The starting design is an 89-residue minibinder that lays its second and fourth helices against ABC-three component system middle component 6, from Bacillota.

Target: MIINIDREPKYSLYYIGGIILELLNKNHKISIENLYKNVKVMIDENLHIDFLYYSLDWLYILSLIKVNENKVMLC

Starting binder: MHLFKNFLFYKQNGSGPLSERVRRAVIRIFRDHMEDLEKVKSEEEFEKVKEEIYEEADRVAKDLSPEEAELFYRKVELALEIFKRMYLN

Backbone model:
């Protein structure tokens, strides 16, 4: 067996963060639940939610998103 | 630990706008070191990559105003904490 999926580029904060920004560009306010569902469809149905949270933290410290009442929005 | 449980990021960092220069600088540094961060398997390896990132941050900060540099170093520090938790637990 050939692939450690925890180490693949698709589990990069940059890659996941980019997907999140694309989703928010299409739908400017998304619940965390729906964001996670969409991100799994685009990347990996087995993606652990912690990777979503790490990527959101990354985008938040860059002031690219804001979070209010479980909704994620572009800044 | 996740974003809305850590109100430190939300409340204390929201007092002023992040300049575009600072945002781009942080993105560039972490993009340039992402492969090294993804390969760390120990705190010792992480500290070596962290040292390299701060060396680059010092060079970048010379082109920033004092206010921008202070914010920039704060964001680099916070980002390093996120990457450490992700790759080392």
């Amino acid at each position: 067996m050939i692939i450690n999926i925890d180490r693949e580029p698709k589990y990069s904060l940059y890659y996941i963060g980019g997907i999140i920004l694309e989703l928010l560009n299409k739908n400017h306010k998304i619940s965390i639940e729906n964001l996670y569902k969409n991100v799994k469809v685009m990347i990996d149905e087995n993606l652990h939610i912690d990777f979503l949270y790490y990527s959101l933290d990354w985008l938040y410290i860059l002031s690219l998103i804001k979070v209010n009442e479980n909704k994620v929005m572009l800044c | 630990m996740h974003l809305f449980k850590n109100f430190l990021f939300y409340k204390q960092n929201g007092s002023g706008p992040l300049s575009e220069r600072v945002r781009r600088a942080v993105i560039r540094i972490f993009r340039d070191h992402m492969e090294d961060l993804e390969k760390v398997k120990s705190e010792e390896e992480f500290e070596k990559v962290k040292e390299e990132i701060y060396e680059e941050a010092d060079r970048v900060a010379k082109d920033l105003s004092p206010e921008e540099a202070e914010l920039f170093y704060r964001k680099v520090e916070l980002a390093l904490e996120i990457f450490k938790r992700m790759y080392l637990n």

From helix 2, Val26, Ile27 and Phe30 cover a hydrophobic patch formed by the target's Tyr14, Trp58 and Leu62. From helix 4, Leu78, Ile82, Phe83 and Met86 extend the interface over target Leu13, Tyr54, Trp58 and Ile61. Every structure and outcome here is computed, and none is measured. Each mutant alters the binder and is compared with the baseline, the best design so far.

Q: How does Glu38Tyr change predicted affinity for the target?

A: It probably lowers it. Glu38, on helix 2, hydrogen-bonds through its backbone to target Arg7. Tyrosine keeps that backbone, yet the mutant cannot be placed reliably, so the added bulk or lost charge may be responsible.

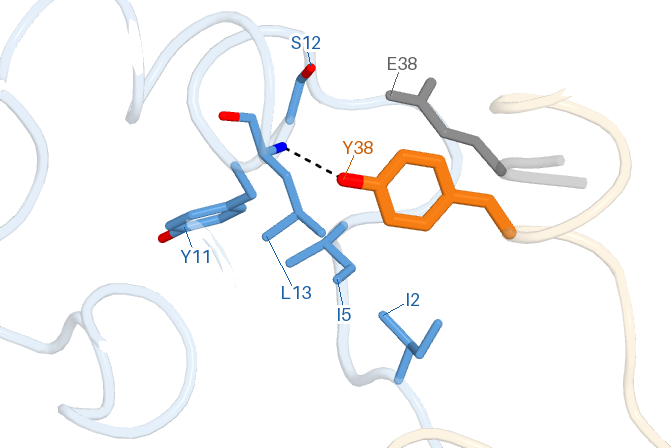
Glu38Tyr near target Tyr11, Ser12 and Leu13, with the old side chain gray, the new one orange and the target's residues blue. Each close-up shows one of several predicted models, with close polar atoms joined by dashes; a bond that most other predictions lack is treated as absent in the text.

Q: Is Ile82Phe predicted to bind better than the baseline, worse, or the same?

A: Worse. Ile82 rests against target Asp57 and Ile61, while the phenylalanine mutant has no dependable binding position. A rigid ring may fit this space poorly.

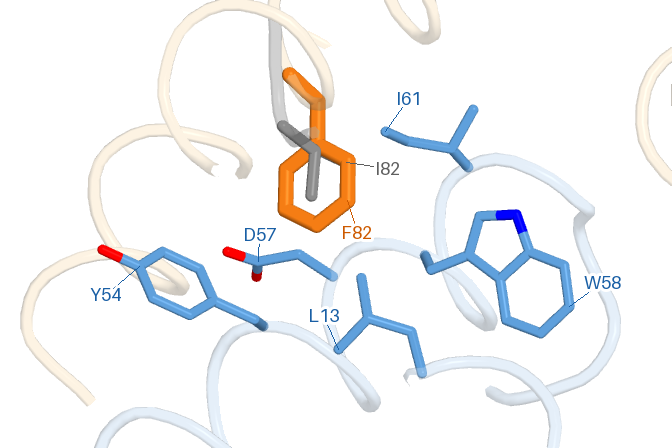
Ile82Phe beside target Leu13, Tyr54, Asp57, Trp58 and Ile61.

Q: Does Arg31Gly weaken or strengthen the modelled grip?

A: It strengthens it, and this mutant becomes the baseline. Arg31, on helix 2, leans on target Tyr14 and hydrogen-bonds to it through the backbone. Glycine keeps only the bond, and the binder repositions, perhaps settling more easily without the long charged side chain.

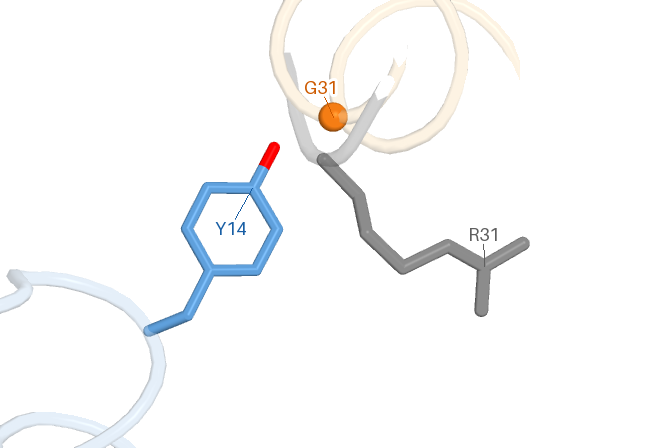
Arg31Gly beside target Tyr14.

Q: With Phe9Val/Phe83Glu, is the binder predicted to become less sticky?

A: Yes, much less. Helix 1 loses a faint contact with target Tyr60, and position 83 keeps target Leu13 but loses Trp58. The binder moves, gaining some contacts but giving up its backbone hydrogen bonds to target Tyr14. A charge in this hydrophobic patch is the likelier cause, though the substitutions are not tested separately.

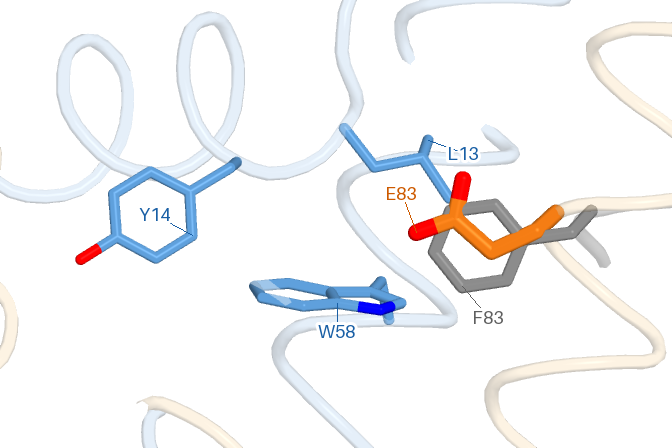
Phe83Glu near target Leu13, Tyr14 and Trp58.

Q: With Arg23Leu, would the modelled binder hold on more firmly?

A: No, less firmly. In this baseline, Arg23 on helix 2 reaches target Leu62 and Leu64, whereas leucine reaches only Leu62. The binder shifts and picks up contacts elsewhere, but arginine's length seems to matter.

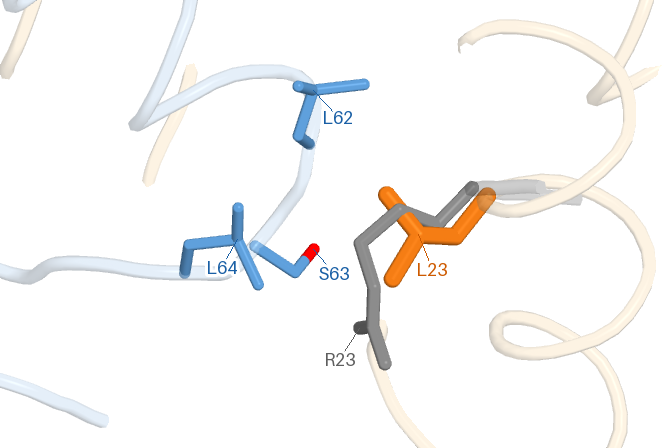
Arg23Leu beside target Leu62, Ser63 and Leu64.

Q: What does Val26Phe/Glu38Asp do to predicted affinity?

A: It probably lowers it sharply, and no convincing complex emerges. Val26 nestles against target Trp58 and Leu62, while Glu38 now only grazes target Ser12. Crowding by phenylalanine is plausible, but the shorter acid could contribute.

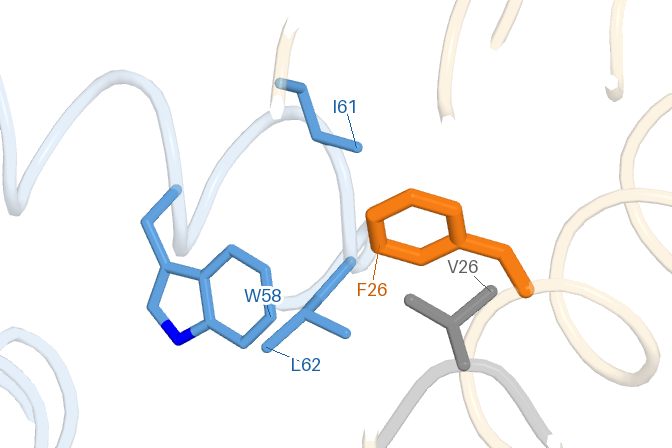
Val26Phe beside target Trp58, Ile61 and Leu62.

Q: Is Arg85Pro better, worse, or the same for predicted binding?

A: Far worse. Arg85 lies against target Tyr54, and with proline the binder's placement becomes uncertain. Proline lacks a backbone hydrogen-bond donor and may distort the end of helix 4.

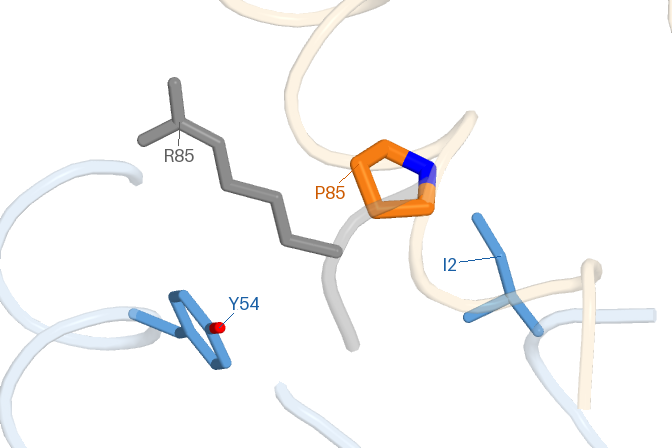
Arg85Pro near target Ile2 and Tyr54.

Q: Does Arg85Thr loosen or tighten the predicted grip?

A: It loosens it. Threonine still meets target Tyr54, and a shift brings helix 1 against target Tyr54, Leu56 and Asp57. The contacts do not explain the loss, though threonine generally suits helices less well than arginine.

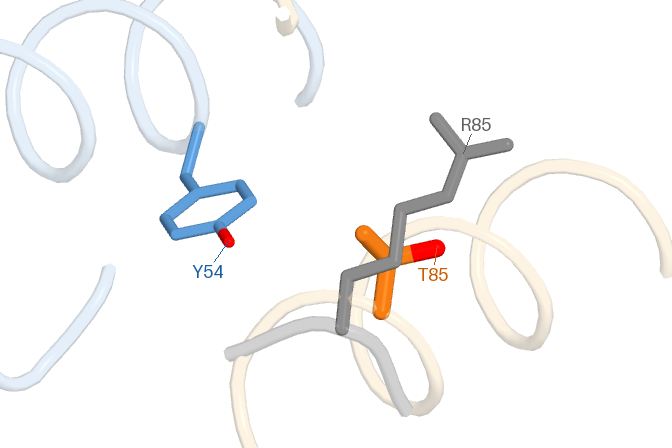
Arg85Thr beside target Tyr54.

Q: Does Arg23Gln/Ala79Gly make the modelled binder less sticky?

A: Yes, less sticky. Gln23 hydrogen-bonds to the backbone of target Leu62 and touches Ser63, but loses Leu64. Gly79 only brushes target Trp58, where alanine sat snugly. Binder Phe4 moves onto that tryptophan, while Val26 leaves it and the backbone bonds to target Tyr14 disappear. Either substitution could drive this rearrangement.

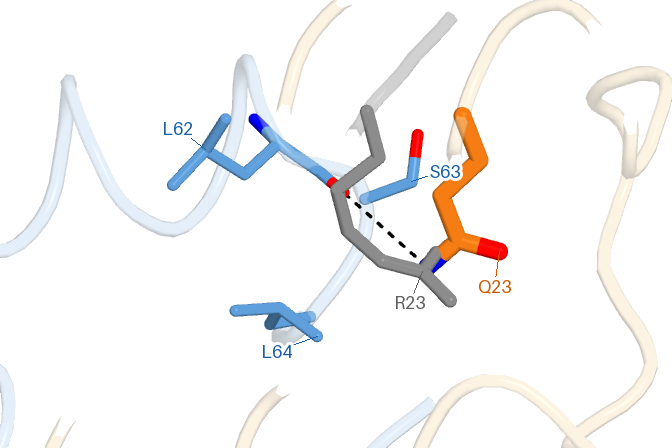
Arg23Gln beside target Leu62, Ser63 and Leu64.

Q: Would Ile82Leu give a firmer predicted hold?

A: Yes, much firmer, and it joins Gly31 in the baseline. Leucine keeps isoleucine's current contacts with target Tyr54, Asp57 and Ile61 and adds Leu13 and Trp58. Binder Lys75 gains a hydrogen bond to target Ser63, although Ala79 slips off Trp58. Branching farther from the backbone apparently lets leucine fill the site without phenylalanine's bulk.

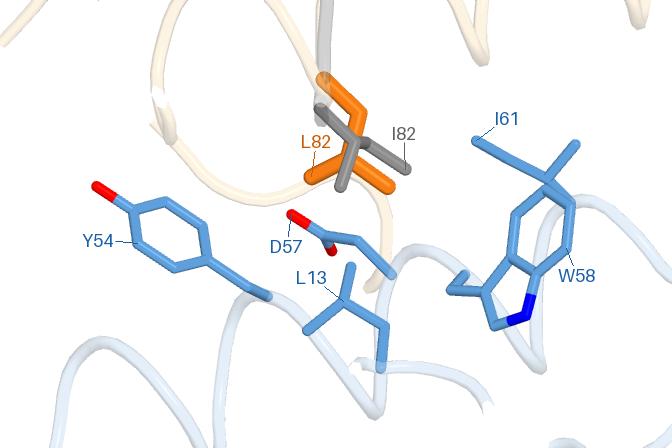
Ile82Leu among target Leu13, Tyr54, Asp57, Trp58 and Ile61.

Q: How does Leu8Ser/Met86Gly change predicted affinity?

A: It probably lowers it greatly, leaving no trustworthy arrangement of the pair. Met86 covers target Leu13, Phe51 and Tyr54, while Leu8 on helix 1 skims target Tyr60. Both substitutions remove hydrophobic surface, and glycine may also loosen helix 4, so the cause remains open.

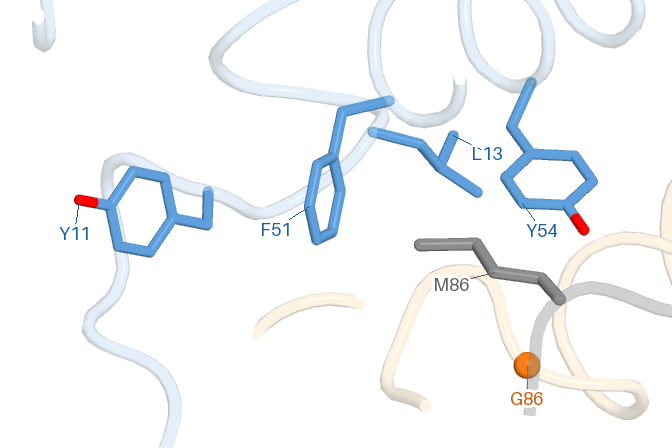
Met86Gly near target Tyr11, Leu13, Phe51 and Tyr54.

Q: Is Phe83Tyr/Met86Ala predicted to bind better, worse, or the same?

A: Better, and both substitutions enter the baseline. Tyr83 keeps the ring against target Leu13 and Trp58, and Ala86 retains target Leu13 and Tyr54 but releases Phe51. As the binder shifts, Glu38 hydrogen-bonds to target Ser12 and Ala79 returns to Trp58, while Gly31 loses its bond to target Tyr14. The pair may allow closer seating, but neither can be credited alone.

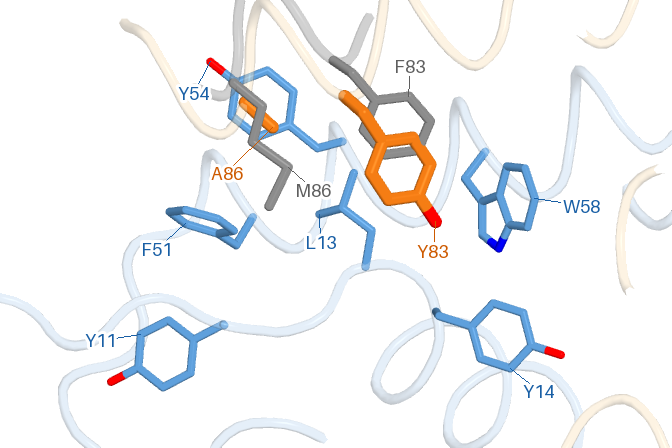
Phe83Tyr/Met86Ala near target Tyr11, Leu13, Tyr14, Phe51, Tyr54 and Trp58.

Q: Does Phe30Gln weaken or strengthen the computed grip?

A: It weakens it severely. Phe30 sits against target Trp58, and with glutamine no reliable binding position is found. A polar amide is presumably a poor replacement for a ring against the indole.

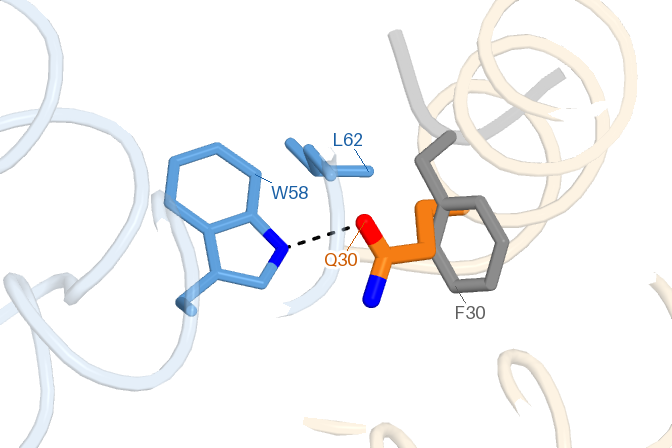
Phe30Gln beside target Trp58 and Leu62.

Q: With Tyr10Ala, is the binder expected to become less sticky?

A: No, about equally sticky, so the baseline stands. The binder shifts, but neither side chain at this helix 1 position makes lasting contact with the target, which probably explains the tolerance.

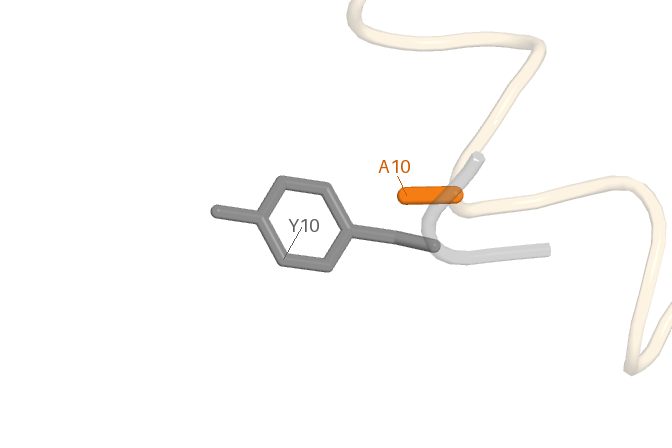
Tyr10Ala, with no target residue close enough to draw.

Q: With Gly14Val/Lys39Asn, would the modelled binder hold on more firmly?

A: No, about as firmly as before, and neither substitution is kept. Position 14 stays off the interface, and Asn39 just reaches target Lys10, which Lys39 does not. A shift brings binder Leu18 against target Leu62 and Ser63, with no evident benefit.

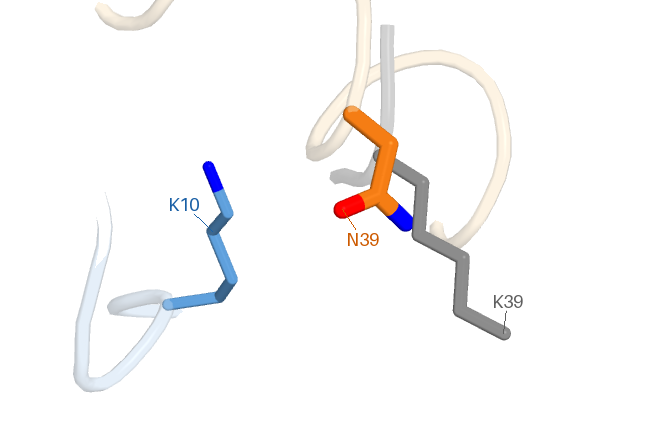
Lys39Asn near target Lys10.

Q: What does Leu78Ile do to predicted affinity?

A: It probably lowers it substantially. Both side chains touch target Ile61, but the binder moves and its Tyr87 loses target Phe51. That hardly explains so large a drop, though branching next to the backbone may disturb helix 4.

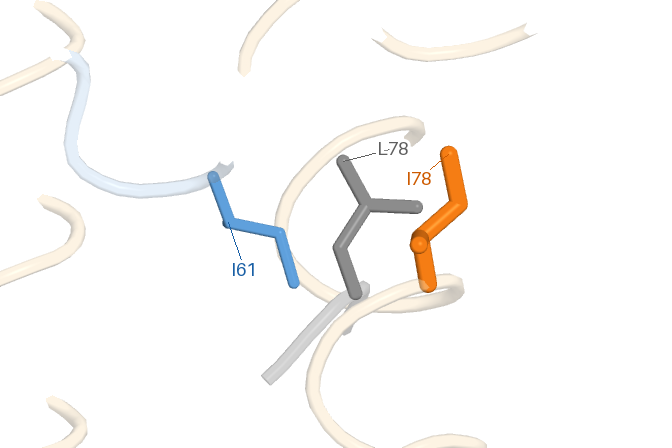
Leu78Ile beside target Ile61.

Q: Is Lys11Val better, worse, or the same for predicted binding?

A: Far worse. Lys11 has no lasting target contact, yet the valine mutant cannot be placed with any certainty. The contacts offer no explanation, and an effect on the shape of helix 1 is only a guess.

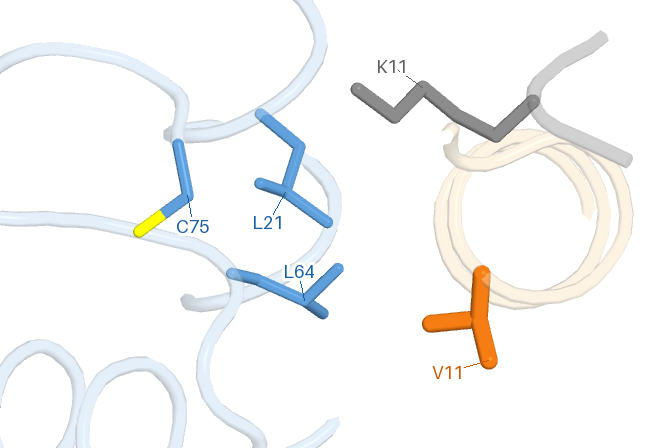
Lys11Val laid onto the earlier design's pose, near target Leu21, Leu64 and Cys75.

The best design overall carries Arg31Gly/Ile82Leu/Phe83Tyr/Met86Ala. It is predicted to bind far better than the start, with a confidently modelled interface.

Final binder: MHLFKNFLFYKQNGSGPLSERVRRAVIRIFGDHMEDLEKVKSEEEFEKVKEEIYEEADRVAKDLSPEEAELFYRKVELALELYKRAYLN

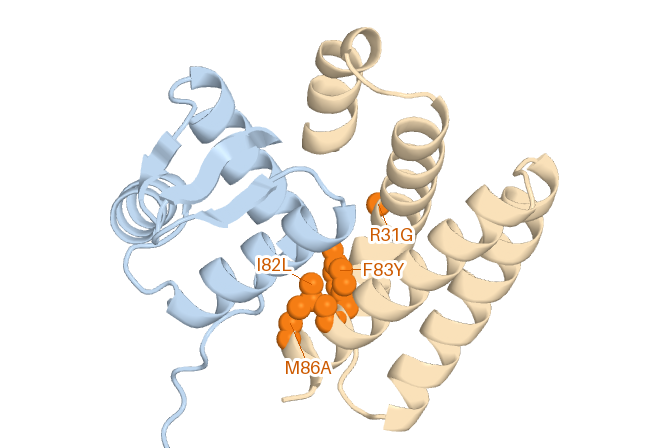
The whole final complex, with the target pale blue, the binder pale orange and the side chains that differ from the start as orange spheres.

The predictions favor a closely fitted hydrophobic cover over target Leu13, Tyr14, Tyr54, Trp58, Ile61 and Leu62. On binder helix 2, that means compact Val26, aliphatic Ile27 and aromatic Phe30, with glycine preferred to arginine at 31. On helix 4, they favor leucine at both 78 and 82, and an aromatic at 83, where tyrosine paired with Ala86 does best.

Around this core, the long Arg23 and Arg85 are worth keeping. In the final model, binder Arg23, Lys75 and Tyr87 hydrogen-bond to the target's backbone, Glu38 bonds to target Ser12, and binder Phe4 and Phe7 cover target Leu21.

The predictions disfavor polar replacements for the interface rings, added rings at 38 or 82 and possibly 26, and proline or β-branched residues at the helix 4 positions tested. They also warn against treating a position as free because it makes no contact: binder Tyr10 tolerates alanine, but neighboring Lys11 does not tolerate valine.